The target is the ribonuclease P protein component from Campylobacter.

Target sequence: MAKYARIRLNAEFSTIYKNAKKWHCEHASVYFLANENELKFAPVASKKIGNAIKRNKAKRRLRAVFASLYPKLKNGSYIITAKQSLISAPFSDLSKNLIWSISKIGAFK

Starting nanobody, numbered sequentially along its chain: QVQLQESGGGLVQPGGSLRLSCAASGFTSDFAVLSWVRQAPGEGREWVSDIIESTGTTFYADSVKGRFTIARDNVKNTLYLLMDSLKSDDTAVYYCARISFYITPKSVVPRTHWGQGTQVTVSS

This is the structural model for those sequences.
Amino acid sequence: MAKYARIRLNAEFSTIYKNAKKWHCEHASVYFLANENELKFAPVASKKIGNAIKRNKAKRRLRAVFASLYPKLKNGSYIITAKQSLISAPFSDLSKNLIWSISKIGAFK
Amino acid sequence: QVQLQESGGGLVQPGGSLRLSCAASGFTSDFAVLSWVRQAPGEGREWVSDIIESTGTTFYADSVKGRFTIARDNVKNTLYLLMDSLKSDDTAVYYCARISFYITPKSVVPRTHWGQGTQVTVSS
Repeated sequence: MAKYARIRLNAEFSTIYKNAKKWHCEHASVYFLANENELKFAPVASKKIGNAIKRNKAKRRLRAVFASLYPKLKNGSYIITAKQSLISAPFSDLSKNLIWSISKIGAFK
Repeated sequence: QVQLQESGGGLVQPGGSLRLSCAASGFTSDFAVLSWVRQAPGEGREWVSDIIESTGTTFYADSVKGRFTIARDNVKNTLYLLMDSLKSDDTAVYYCARISFYITPKSVVPRTHWGQGTQVTVSS
């Protein structure tokens, strides 16, 4: 079975940011736009996070959480944006943030 | 009955190695992260390393990266911390922890379980 797809187009990001349910936590923010027909994901780390090494570290941590959770998620598009504190946070704390956020936006199956 | 039990601590010289073990029993959950956390005398707890139970993906604090390795044996339900190139500032009580998440469409219930700790002392 296919895992999930990447969000690729600027128009997709714009639509999601405009219309998604969202939740903001200490280490990350989660945006979810429901769509029965697809499961898509993009990790986002802005220049505020730091240099390219730090941004890639943040994205890798977000991908790791998403890879462990996607079988439990409703179909749709997920953007997860890193905050600066994510880079140094225990992975368990990031996981608490993301799972809580996903619960609050009603995105668990 | 959920339980975590650490072992393998002891006294070691700088540059030495130790392997800590954490036996786990009685756990069920939809998602869990297994961790090592340490506490030096007079200090707060410091996160050391995580492993995602389902995928085996690992993460390390900068202070131990390249020297410590987290691993688990799925058959024995045992978490390990292999510590190499030990320094005096690695002296601490080392705890294993399991952060379990119980997930339904309506709620998430996080639970953290801690072991009792095992002392690691690095001195010449």

All structures and binding effects here are model predictions, and experiments might show something different.

Does F31N/K106T improve binding, or is it a liability? It is predicted to be a severe liability. The binder's F31, in CDR1, rests against target S68, L69, S95 and I99, while its K106 only grazes target S103. The variant cannot be placed reliably, but a polar asparagine plausibly suits that partly hydrophobic patch poorly.

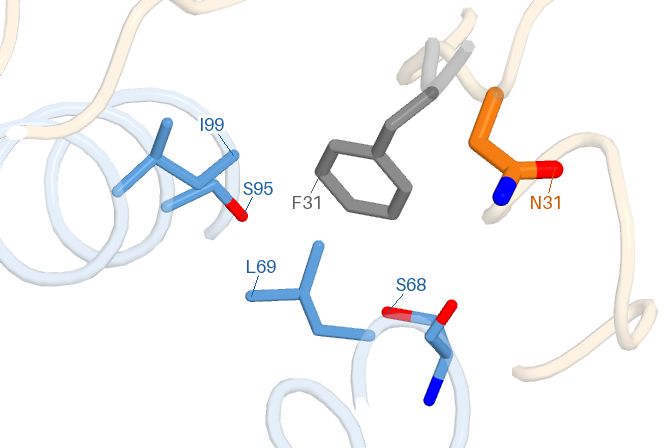
F31N is overlaid on the earlier pose, with the old side chain gray, the new one orange and target S68, L69, S95 and I99 blue. Dashes in these pictures mark polar contacts in a single prediction; the discussion ignores those that don't recur across predictions.

Does the S29A/S107K variant represent an improvement in binding? Yes, a predicted improvement, and it becomes the current lead. Neither new side chain holds a steady contact, though the old S107 brushed target S103. Elsewhere, the backbone of binder T58 gains a hydrogen bond to target R60, so the benefit may be indirect.

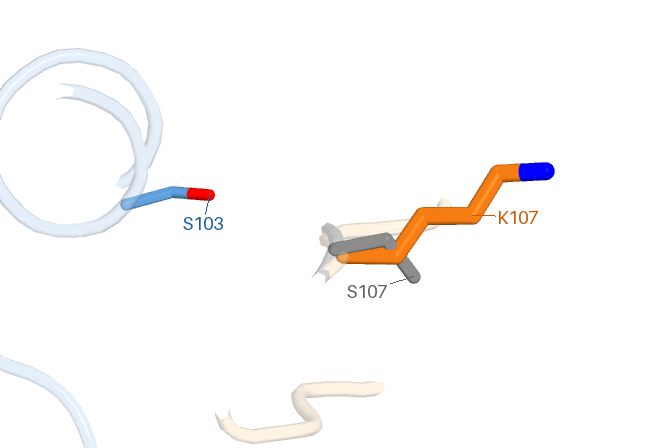
S107K is shown beside target S103.

Would I99V/F101Y/T112D, all in CDR3, make the binder better? Probably, yes, and these changes are carried forward. Like their predecessors, binder V99 meets target S92, and Y101 lies against target K96 and I99. The new D112 just reaches target K96, where opposite charges may help, but no change is tested alone.

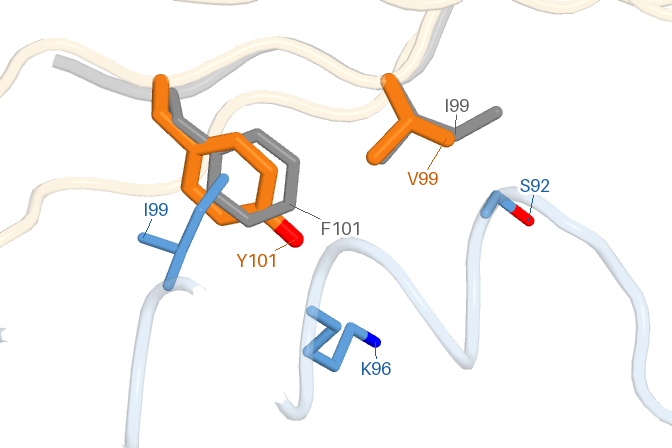
F101Y and I99V appear with target S92, K96 and I99.

Would F31T/V33S/Y101F be considered affinity-maturing? No, predicted affinity erodes sharply, and no dependable bound arrangement emerges. Y101F merely restores the starting residue, so suspicion falls on CDR1. There, small polar side chains replace both the F31 ring and V33, which touches target F91.

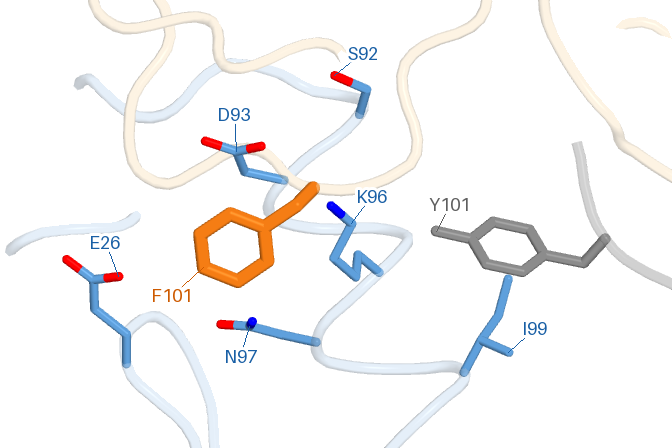
Y101F is laid onto the earlier pose near target S92, K96 and I99.

Does D50L/T104I/P105Q help binding, or hinder it? It is expected to hinder it greatly. In the current lead, CDR2's D50 sits against target F91, T104 skims target F108, and P105 meets target K109. Leucine may fit poorly at binder position 50, or losing proline may loosen CDR3, but there is no trustworthy structure to decide between these ideas.

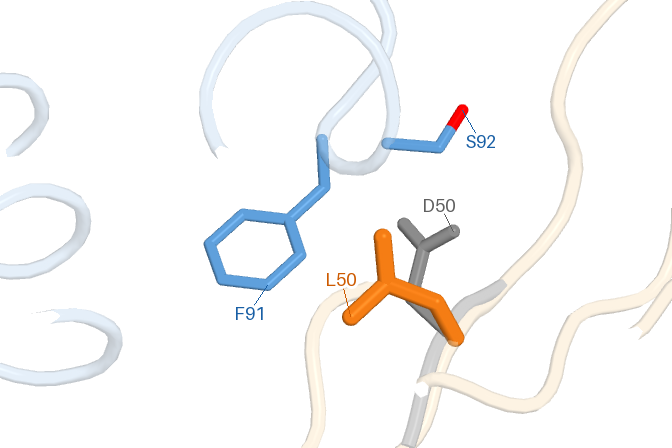
D50L is superimposed on the earlier pose beside target F91 and S92.

Is I52L/T55I/T57S/Y101F an improvement in binding? Yes, a computed improvement, making this the current lead. In CDR2, L52 keeps the contacts with target A64 and F91, and S57 still only grazes A64. Binder I55 covers target A64 as well as S68, suggesting that a larger nonpolar side chain suits this helix face.

Restored F101 holds the same partners as the tyrosine did. Meanwhile, target K96 gains a salt bridge with binder D112 and a contact with V99, and binder V108 meets target S103. Any of these could contribute.

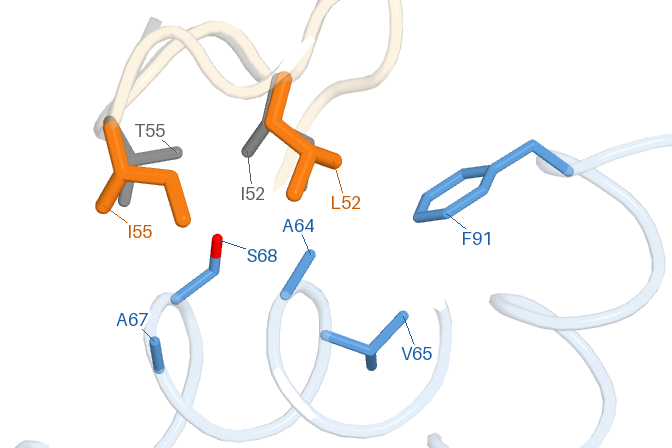
I52L and T55I are shown among target A64, V65, S68 and F91.

Would F31L/D50M/F101Y make a better binder? Probably not; it looks far worse, with no reliable placement. Tyrosine at 101 was tolerated earlier. That points toward losing the F31 ring, which by now also reaches target V65, or putting a long methionine beside target F91.

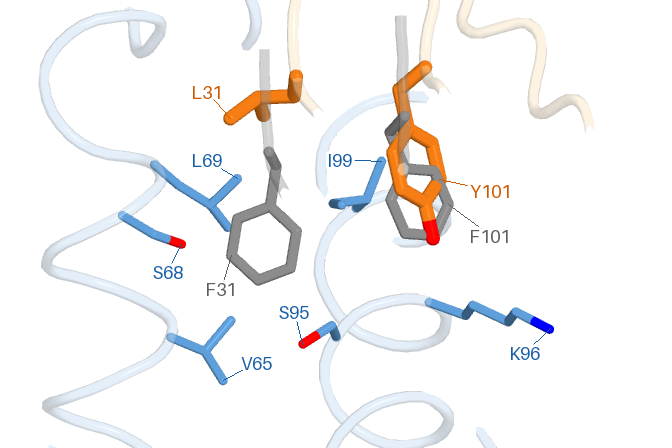
F31L and F101Y appear with target V65, L69, K96 and I99.

Would T58E/F59I mature affinity? No, modelled affinity falls. Binder F59 spans target R60, R61, A64 and F91, whereas isoleucine reaches only R61 and F91. Binder E58 barely meets F91 and lacks T58's backbone hydrogen bond to R60. A salt bridge from framework D62 to target K57 also disappears. These losses seem to outweigh the hydrogen bonds that binder D50 regains with the target backbone.

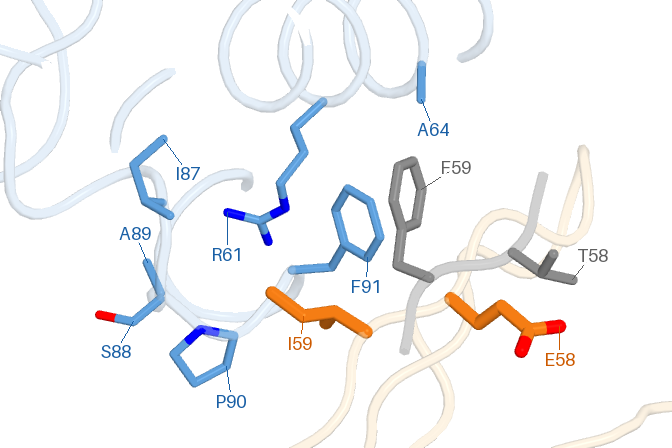
F59I and T58E are drawn with target R61, A64, P90 and F91.

Is D30E/F59D/V99H/F101K an asset or a liability? It is a major predicted liability, leaving the binding position uncertain. Glutamate keeps the charge that pairs binder D30 with target K72, but histidine adds bulk beside target S92 and K96, and both aromatic rings give way to charged groups. Lost hydrophobic packing is a likely cause, and binder K101 might also repel target K96.

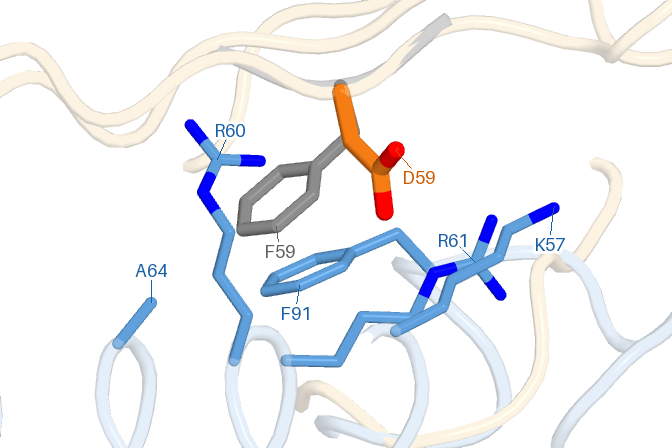
F59D is overlaid on the earlier pose amid target R60, R61, A64 and F91.

Does D30G/L52Y/F101W represent a gain in binding? No, a large predicted regression. Glycine gives up the salt bridge to target K72. Binder Y52 keeps target F91 but trades A64 for V65 and S68, while W101 adds target S95. The whole binder shifts, perhaps to accommodate the larger rings: its F31 leaves target V65 and L69, and its S54 loses a hydrogen bond to target S68.

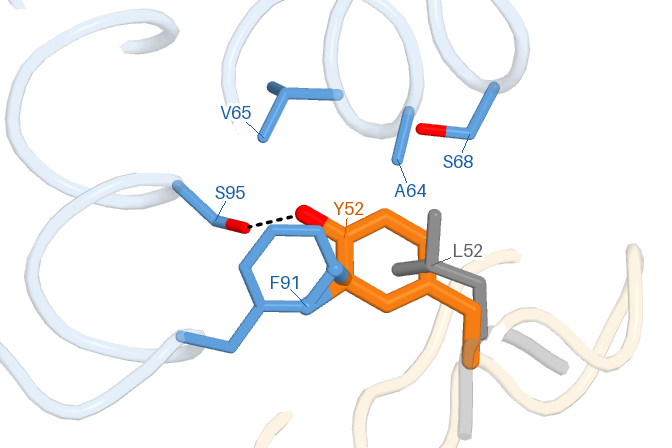
L52Y is shown with target A64, V65, S68 and F91.

Would D30Y/S54H/I55Y/T58Y improve the binder? Probably not; it looks much worse, and no convincing complex forms. The changes remove the charge facing target K72 and put rings where the current lead fits against target R60, A64 and S68. Crowding along that helix is a reasonable guess.

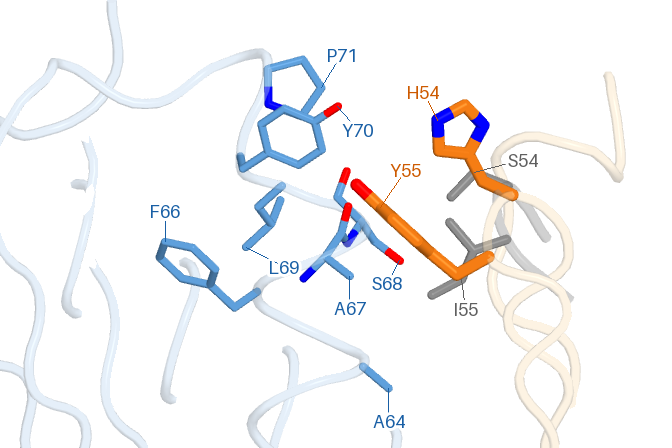
I55Y and S54H are laid onto the earlier pose along target A64, A67 and S68.

Would D30L/F101W/I103L count as affinity-maturing? No, computed affinity drops steeply. Binder W101 adds target S95, and L103 reaches target K72 while keeping F108. However, L30 cannot form the salt bridge with K72, and binder P105 loses target K109. As in the D30G variant, the missing charge, the tryptophan or both could be responsible.

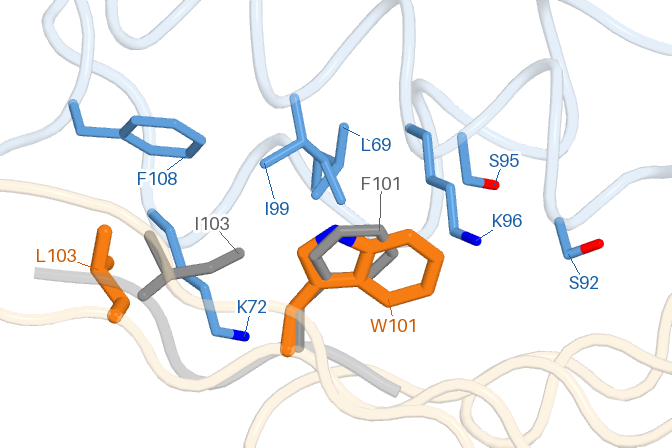
F101W and I103L appear with target K72, S95, K96, I99 and F108.

Does F31I/P105S improve binding, or weaken it? Neither; it is predicted to be about neutral, so the current lead stays. Of F31's partners, isoleucine retains only target L69, and S105 merely brushes target F108 and K109. New contacts from binder V33, F101 and I103 may compensate. Evidently neither the ring at 31 nor the proline is indispensable.

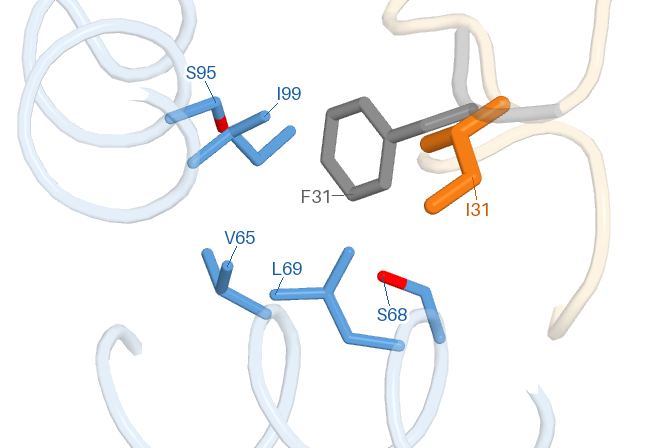
F31I is shown against target V65, S68, L69, S95 and I99.

Is D50V/L52Y/T58Y a step forward in binding? No, it is a large step back in the predictions, without a dependable structure. Binder D50 and L52 both adjoin target F91, and T58's backbone bonds to target R60. Tyrosine at 52 accompanied a shifted binder before, so excess bulk may again play a part.

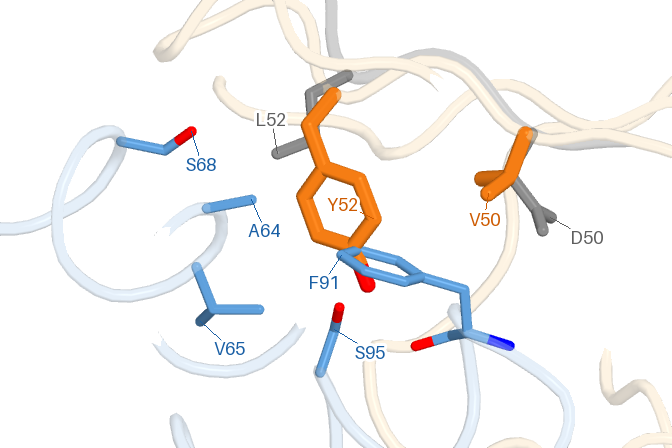
L52Y and D50V are superimposed on the earlier pose near target A64, S68 and F91.

Would D50M/S54M/V99T/F101Y make the binder better? Probably not; it looks far worse and cannot be positioned with confidence. Methionine at 54 removes a hydroxyl where the binder hydrogen bonds to target S68, and threonine adds polarity against target S92 and K96. Replacing binder D50 is again a suspect, though an unproven one.

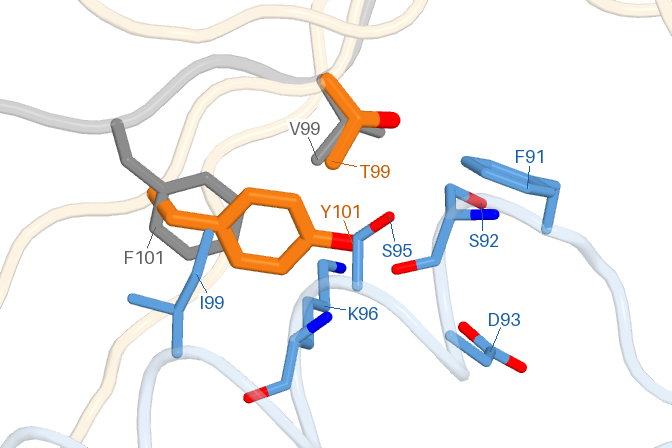
F101Y and V99T are overlaid on the earlier pose beside target S92, K96 and I99.

Would L52S/T58D mature affinity? No, expected affinity erodes badly, and the bound arrangement is unresolved. Serine is probably too small and polar to replace leucine against target A64 and F91. An acid at binder position 58 might seem to complement target R60, but the existing bond uses the binder's backbone, and neither variant with an acid here does well.

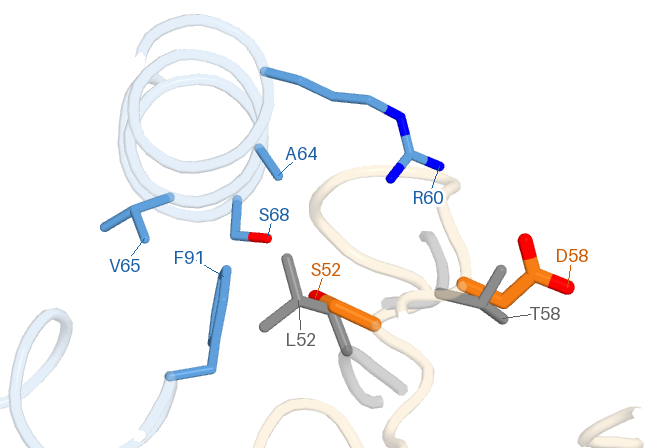
L52S and T58D are laid onto the earlier pose with target R60, A64 and F91.

The best design overall carries S29A/I52L/T55I/T57S/I99V/S107K/T112D. It is predicted to bind far better than the start, through a confidently modelled interface.

Final sequence: QVQLQESGGGLVQPGGSLRLSCAASGFTADFAVLSWVRQAPGEGREWVSDILESIGSTFYADSVKGRFTIARDNVKNTLYLLMDSLKSDDTAVYYCARVSFYITPKKVVPRDHWGQGTQVTVSS

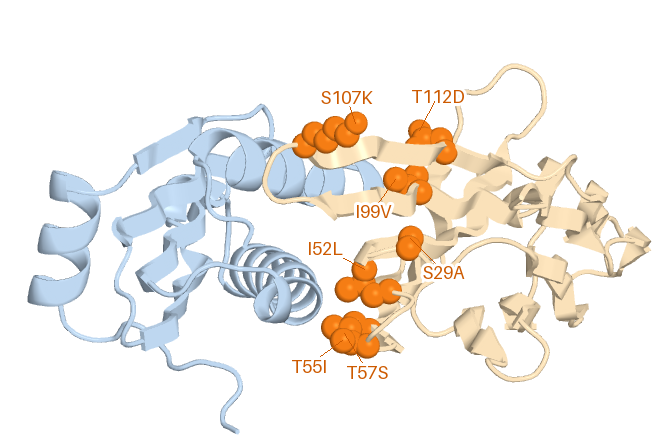
The final complex shows the target in pale blue and the binder in pale orange, with side chains that differ from the start as orange spheres.

Against this target, the predictions favor a hydrophobic center. Binder V33, L52, I55 and aromatic F59 cover the area around target A64 and F91, while F31, F101 and V108 gather around target I99. Position 101 accepts phenylalanine or tyrosine, and position 31 accepts isoleucine in at least one setting.

Around that center, they favor acids at binder positions 30, 62 and 112, facing target K72, K57 and K96 respectively. They also favor keeping binder D50 and the hydrogen bonds from S54 and the T58 backbone. Because the changes come in groups, individual blame is tentative, but the predictions argue against removing the charge at 30, putting small polar residues at 31 or 52, losing the ring at 59, adding bulky rings to CDR2, or using tryptophan at 101.